# Designing a minibinder for a ClbS/DfsB family protein

Our target is a ClbS/DfsB family four-helix bundle protein from Actinomycetota.

Target sequence: MSAMGHERIASAATDGLSKLLAVTDAHPGEGLGDAYLGRTTTDVLAHVHAWHALFEGWIAAHQEGGSVPYPAEGYSWKELDSLNEALYKAHAGRSYESVKDALLESHQMVMSLVAQIPESELVEVSRYEWLGDESLGDIAHECLGAHYEWALGILEAAGLT

Starting binder: MTEEEQVEILREILEPEIRELIKSNPSEEEYFEFKERLVGGMFASEGAGLEDFVILFRSLRALLARLYQEANQ

In silico complex, binder last:
Amino acid sequence: MSAMGHERIASAATDGLSKLLAVTDAHPGEGLGDAYLGRTTTDVLAHVHAWHALFEGWIAAHQEGGSVPYPAEGYSWKELDSLNEALYKAHAGRSYESVKDALLESHQMVMSLVAQIPESELVEVSRYEWLGDESLGDIAHECLGAHYEWALGILEAAGLT
Amino acid sequence: MTEEEQVEILREILEPEIRELIKSNPSEEEYFEFKERLVGGMFASEGAGLEDFVILFRSLRALLARLYQEANQ
């Protein structure tokens, strides 16, 4: 397999989320200082949840046969900082428990979507025009297990264990 | 040094590493371990202005996957 398939995606996502929540549940809403723009553990979870929602939207738009807003409506990959700032503002001020519940729900939704996609479709590079040179499996992993590892890295830089 | 120059230097470093890895006939675990080094760019740009590095890493990840697939056909 030349890209992320079902087993690797699911294993990394399940393990990564478990480790991530073990840390954030011990530090709900705690400030992260310079490690994450003066934001909190809630904001880290909201960022990951927001990317789950983007992934869900890509799959839904693709299944409907229309254009896929990739990475998001009104944003190119050249505007990633602006997109991430907009995602942050959309969730700012939410309680830790509300964001954690949303993250758990979106994690399960993305996992379900990935499980329904044939393995060959996940691993094929440039399977769809909107993917450019990527594979669907790689972007799924980036929204799941890789995102959880990024979040853990932020928490580690902030001194949380 | 400009961001464009930094991106080009990083490409000149990583692209040969990708090609050398593939030439080494890597195990599946070695392949995925290297691929994981290329994943962190999607979300790393918050406030840092690193969009061109994100684009680079996405292209390098695609190159790695294509070369690996070709070598194992």
């Amino acid at each position: 397999m030349s890209a992320m398939g079902h087993e690797r995606i699911a294993s990394a996502a399940t393990d990564g989320l478990s480790k991530l929540l073990a840390v954030t549940d011990a530090h709900p809403g705690e400030g992260l200082g310079d490690a994450y723009l003066g934001r909190t553990t809630t904001d880290v979870l909201a960022h990951v949840h927001a990317w789950h929602a983007l992934f869900e939207g890509w799959i839904a738009a693709h299944q409907e046969g229309g254009s896929v807003p990739y990475p998001a409506e009104g944003y190119s990959w050249k505007e990633l900082d602006s997109l991430n700032e907009a995602l942050y503002k959309a969730h700012a001020g939410r309680s830790y428990e509300s964001v954690k519940d949303a993250l758990l729900e979106s994690h399960q939704m993305v996992m379900s979507l990935v499980a329904q996609i044939p393995e060959s479709e996940l691993v094929e590079v440039s399977r769809y025009e909107w993917l450019g040179d990527e594979s669907l499996g790689d972007i799924a992993h980036e929204c799941l297990g890789a995102h959880y590892e990024w979040a853990l890295g932020i928490l580690e830089a902030a001194g949380l264990t | 040094m400009t961001e464009e120059e930094q991106v080009e230097i990083l490409r000149e470093i990583l692209e040969p590493e990708i090609r050398e890895l593939i030439k080494s006939n890597p195990s599946e675990e070695e392949y995925f371990e290297f691929k994981e080094r290329l994943v962190g760019g999607m979300f790393a740009s918050e406030g840092a202005g690193l969009e061109d590095f994100v684009i680079l890493f996405r292209s390098l990840r695609a190159l790695l996957a294509r070369l690996y697939q070709e070598a194992n056909q």

Every structure and every effect on binding we discuss comes from computation, not experiment.

## 1. F32H/M42Q/I55V

The binder replacements F32H/M42Q/I55V are predicted to disfavor interaction with the target. In helix 2, H32 keeps the contacts with target A3, M4 and R8, but Q42 loses methionine's packing against target W51 and W77. In helix 3, the shorter V55 lets go of target W77 and K78. The pose shifts, plausibly because nonpolar contact is lost, and we keep the starting design.

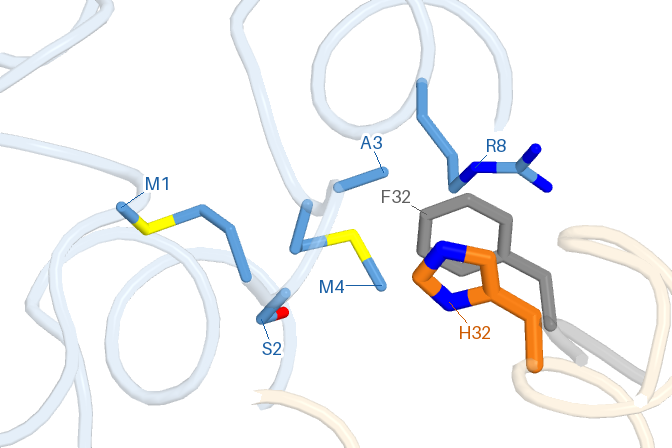
F32H beside target A3, M4 and R8, with the old side chain gray, the new one orange and the target blue. Each close-up shows one of several predicted models, with close polar atoms joined by dashes; a bond that most other predictions lack is treated as absent in the text.

## 2. F43I/R66K

With F43I/R66K, the model predicts a far tighter binder. I43 rests against target E142, H147 and W150, just as phenylalanine does, while K66 gives up a faint contact with target V125. Neighboring contacts rearrange, but nothing clearly explains so large a gain. We carry both replacements forward.

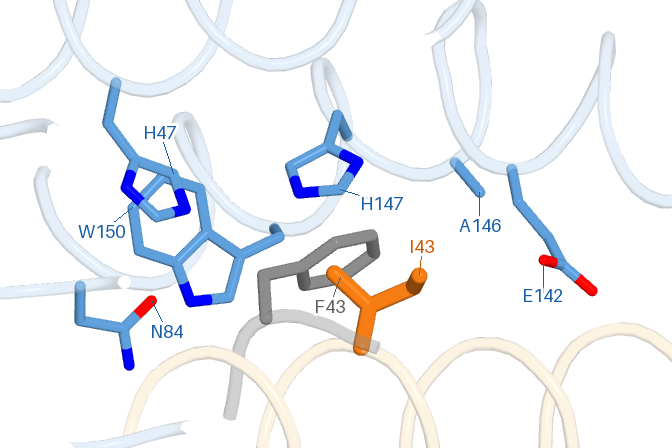
F43I beside target E142, H147 and W150.

## 3. R58K/R61Y

According to the prediction, R58K/R61Y makes the binder much worse at holding the target. In the best design so far, both helix 3 arginines form salt bridges with target E134, and R61 also pairs with target E142. Lysine is shorter and tyrosine is uncharged, so this network may come apart. No reliable pose emerges.

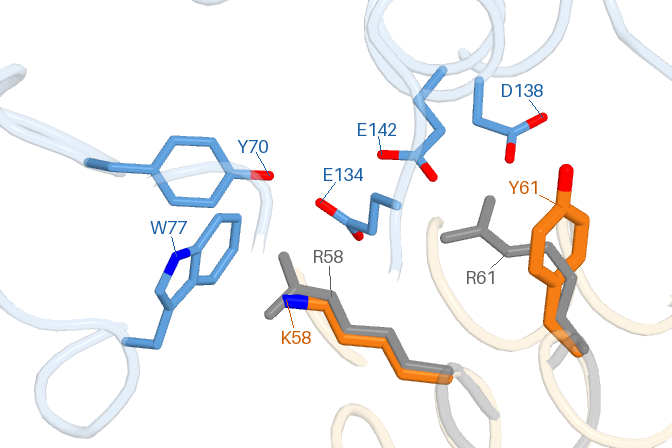
R58K/R61Y overlaid on the earlier pose, near target W77, E134 and E142.

## 4. K35S/I43F/Q69L

In the modelled complex, K35S/I43F/Q69L binds far less favorably than the best design so far. The binder's placement is uncertain. Position 43 returns to its original residue, and Q69 has no lasting contact to lose. That makes K35S our suspect, since serine cannot keep the salt bridge to target D138.

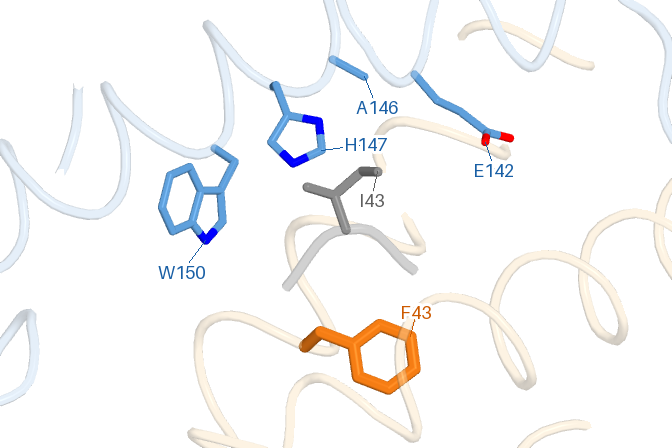
I43F overlaid on the earlier pose, near target H147 and W150.

## 5. E29D/E51Q/V54I/R58E

Under E29D/E51Q/V54I/R58E, we expect interaction to be strongly disfavored. Binder E29 and V54 only graze the target, and E51 lies against target K78. R58E, though, turns the partner of target E134 into a like charge. Repulsion could explain why the model finds no convincing complex.

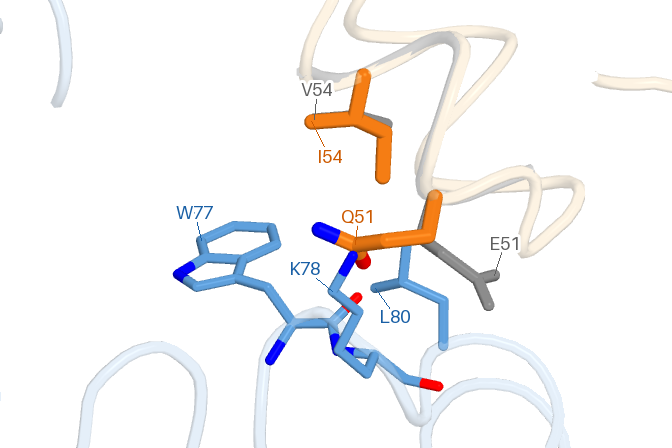
E51Q/V54I overlaid on the earlier pose, near target K78 and L80.

## 6. E29L/E51V/D52A/R61M

E29L/E51V/D52A/R61M is likely a much looser binder, by the computation. Alanine cannot make D52's salt bridge to target K78, and methionine cannot make R61's bridges to target E134 and E142. Either loss could matter, but without a trustworthy pose we cannot say more.

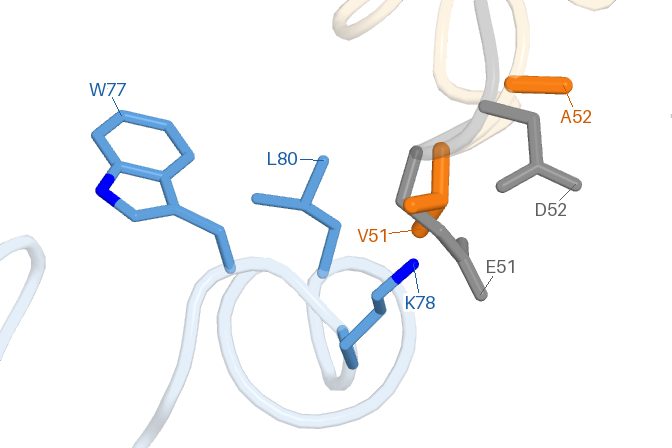
E51V/D52A overlaid on the earlier pose, near target K78.

## 7. V39D/E51A/Q69L

The prediction says V39D/E51A/Q69L holds the target better. D39 trades light contacts with target E142 and A146 for one with H141. A51 still meets target K78, and L69 now packs against target S2. Removing E51's charge near target D81 may help, although no design isolates it. This becomes the best design so far.

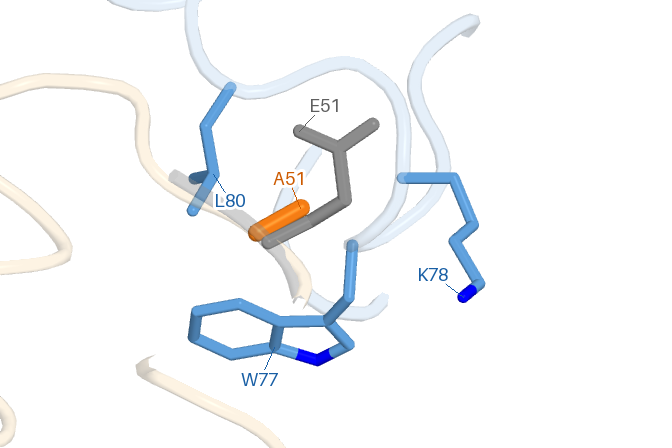
E51A beside target W77, K78 and L80.

## 8. E36D/I43F/G47M/L50Q

In complex with the target, E36D/I43F/G47M/L50Q is predicted to bind more favorably than the best design so far. Look at the end of helix 2: G47 offers a backbone hydrogen bond to target N84, whereas M47 reaches target Y36, W150 and I154. A flexible, nonpolar side chain suits that patch and may account for the gain.

F43 also packs against target W150, D36 still just brushes target H141, and the loop residue Q50 stays clear. We carry all four replacements forward.

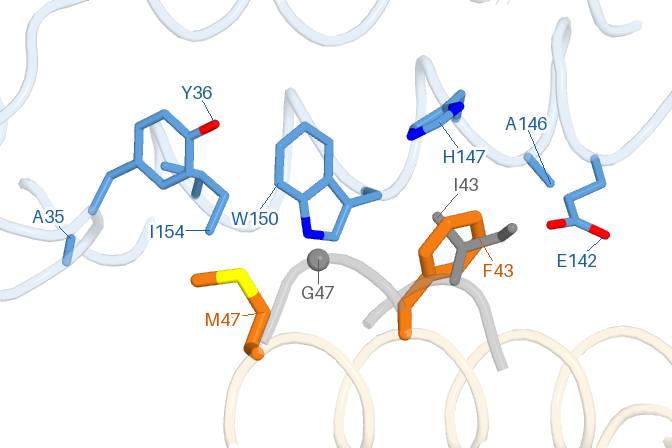
I43F/G47M beside target Y36, H147, W150 and I154.

## 9. E28A/F32Q/E46K/R61P

E28A/F32Q/E46K/R61P is predicted to disfavor interaction heavily. It removes E28's salt bridge to target R8 and the F32 ring beside it. It also reverses the charge of E46, which hydrogen-bonds to target N84, and puts a helix-breaking proline in place of R61. No dependable pose results, and we cannot divide the blame.

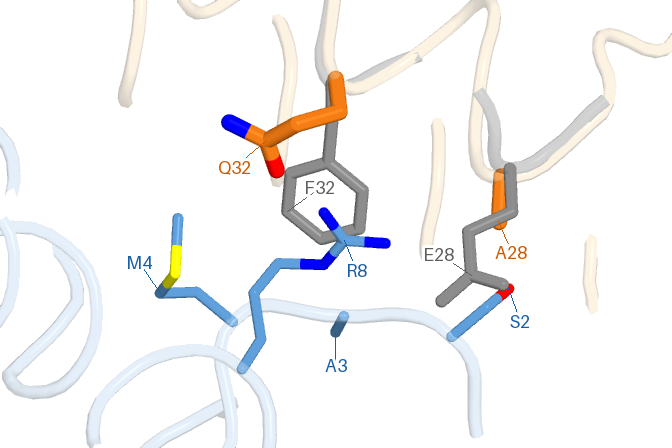
E28A/F32Q overlaid on the earlier pose, near target S2, M4 and R8.

## 10. F32Y/D36I/R58S/R61M

For F32Y/D36I/R58S/R61M, the model points to a far looser binder. Tyrosine keeps a ring at position 32, and D36 has little contact to lose. But both arginines facing target E134 and E142 become neutral, which probably explains why the binder finds no settled position.

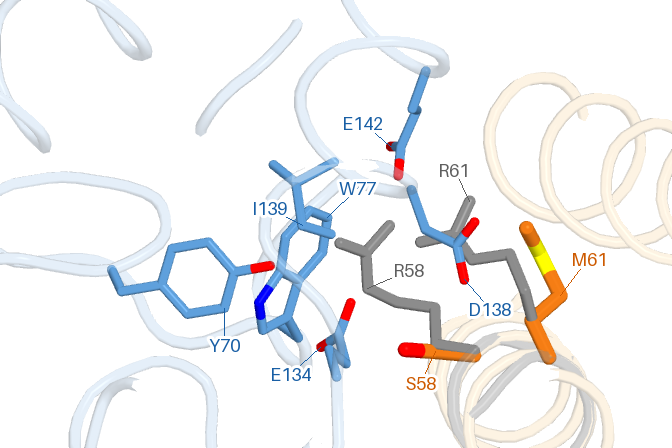
R58S/R61M overlaid on the earlier pose, near target Y70, E134 and E142.

## 11. I9E/F32L/F34Y/L63F

According to the prediction, I9E/F32L/F34Y/L63F is about as good at holding the target as the best design so far. Binder positions 9, 34 and 63 make no lasting target contact before or after. L32 loses target S2 and M4 but keeps A3 and R8, so a ring seems optional here. We do not adopt these replacements.

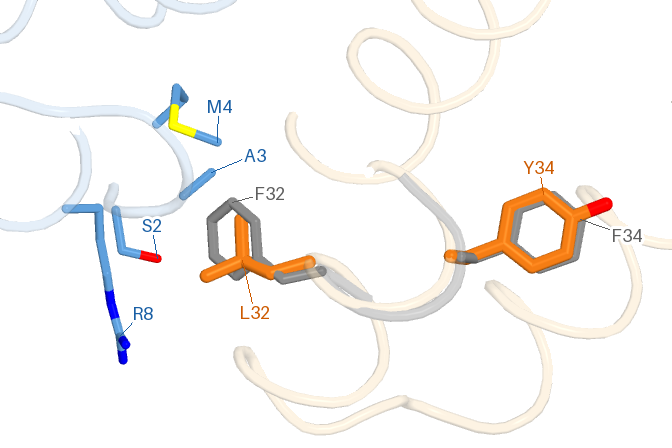
F32L/F34Y, with target S2, A3, M4 and R8.

## 12. R58F/R61K

In the computed complex, R58F/R61K binds far less favorably. Phenylalanine cannot reproduce R58's hydrogen bond to target Y70 or its salt bridges to target E134 and E142. The positive charge kept by K61 is apparently not enough, and the pose is unreliable.

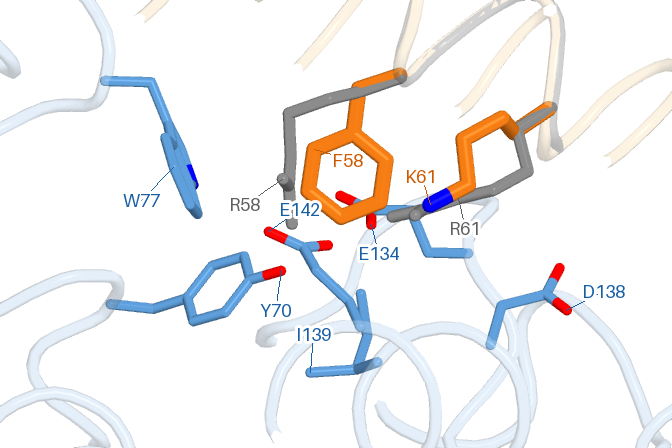
R58F/R61K overlaid on the earlier pose, near target Y70, W77, E134 and E142.

## 13. D39G/M42I/R58F/L69N

Under D39G/M42I/R58F/L69N, the modelled interaction is strongly disfavored. Here we get a pose, though a shifted one. F58 packs against target W77 and E134 without arginine's polar bonds, which suggests that packing alone falls short. I42 leaves target E142 and skims L80, while G39 and N69 make only glancing contacts.

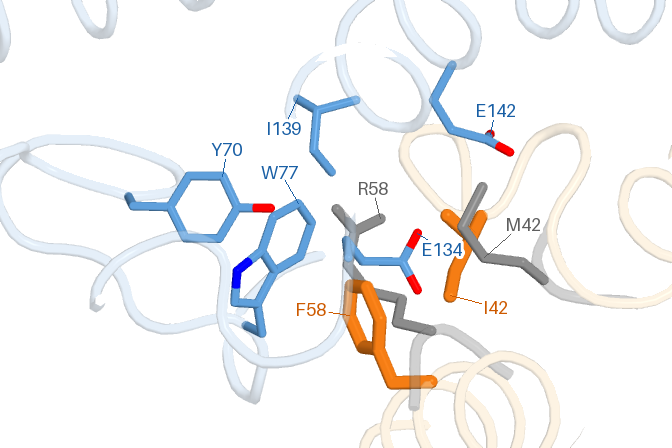
M42I/R58F, with target Y70, W77, E134 and E142.

## 14. F32H/E46L/M47Y/L69A

F32H/E46L/M47Y/L69A comes out as a much looser binder in the prediction. H32 gains hydrogen bonds to target R8 and the S2 backbone but packs less widely. L46 keeps target L80 but loses the hydrogen bond to N84, and A69 loses its light contacts.

Y47 keeps target Y36 and bonds to the A35 backbone, leaving W150 and I154. The new hydrogen bonds seemingly cannot repay these losses.

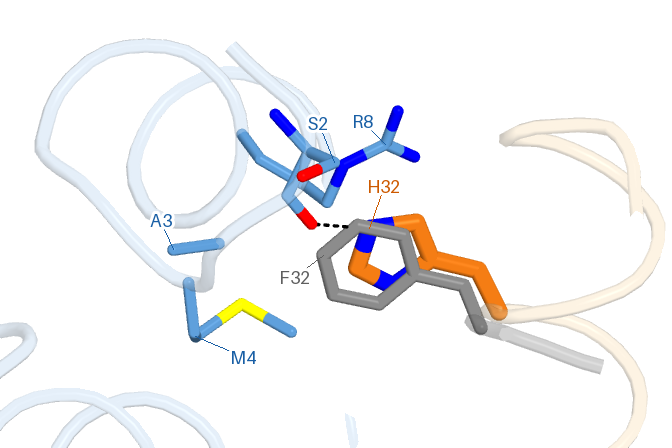
F32H beside target S2, A3, M4 and R8.

## 15. F43K/R58K/L69Q

The model finds F43K/R58K/L69Q far worse at holding the target. L69 contributes only faint contacts, but K43 would bring a charge against target A146, H147 and W150. K58 lacks arginine's broad, hydrogen-bonding tip. Either could be responsible, and no credible pose helps us decide.

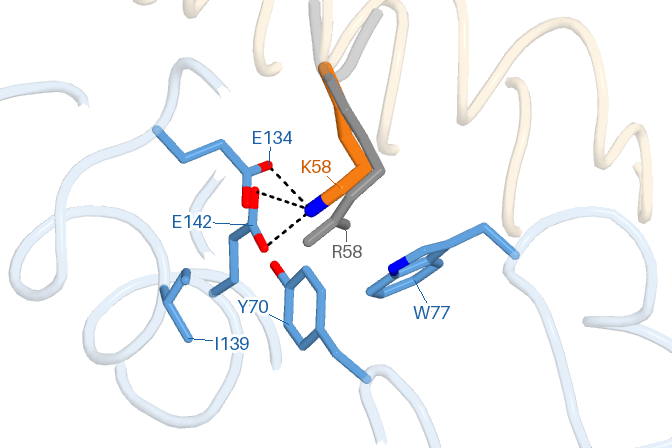
R58K overlaid on the earlier pose, near target Y70, E134 and E142.

## 16. M42R/E46I/D52A/K66P

From the simulation, M42R/E46I/D52A/K66P is expected to bind far less favorably than the best design so far. Arginine replaces the methionine lying against target E142, and I46 cannot hydrogen-bond to target N84. D52 has only a slight contact with target K78 to lose, but proline may distort helix 3 where K66 meets target V125. The pose is too uncertain to separate these effects.

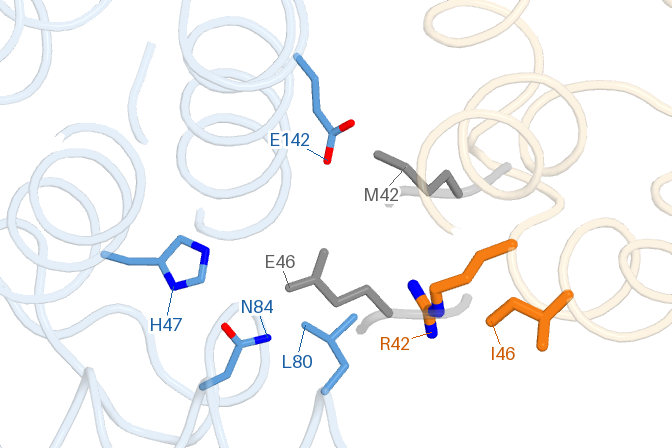
M42R/E46I overlaid on the earlier pose, near target L80, N84 and E142.

## What the predictions favor

Design 8 is our best overall, predicted to bind far better than the start and with a well-defined interface. It carries E36D/V39D/G47M/L50Q/E51A/R66K/Q69L, with position 43 back to phenylalanine.

Final binder: MTEEEQVEILREILEPEIRELIKSNPSEEEYFEFKDRLDGGMFASEMAGQADFVILFRSLRALLAKLYLEANQ

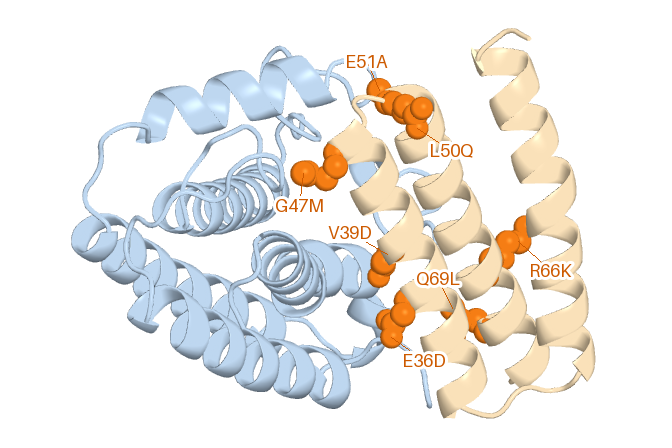
The final complex, with the target pale blue, the binder pale orange and side chains that differ from the start as orange spheres.

So what does this target want? Replacements always come in groups here, so our answers are inferences. Most consistently, the predictions favor arginines at binder positions 58 and 61, facing target E134 and E142. Every design that replaces either fares much worse, even with lysine.

They also favor nonpolar side chains on binder helix 2: phenylalanine or isoleucine at 43 against target H147 and W150, and methionine at 47 against target Y36, W150 and I154. Phenylalanine or leucine serves at 32, beside target A3 and R8. Binder M42 and I55 are worth keeping, and a small alanine suffices at 51.

Around this core, the predictions favor keeping binder E28, K35 and E46 as polar partners for target R8, D138 and N84. They argue against neutralizing or reversing the arginines, putting a charge at 43, placing proline in helix 3, and trading nonpolar packing for extra hydrogen bonds.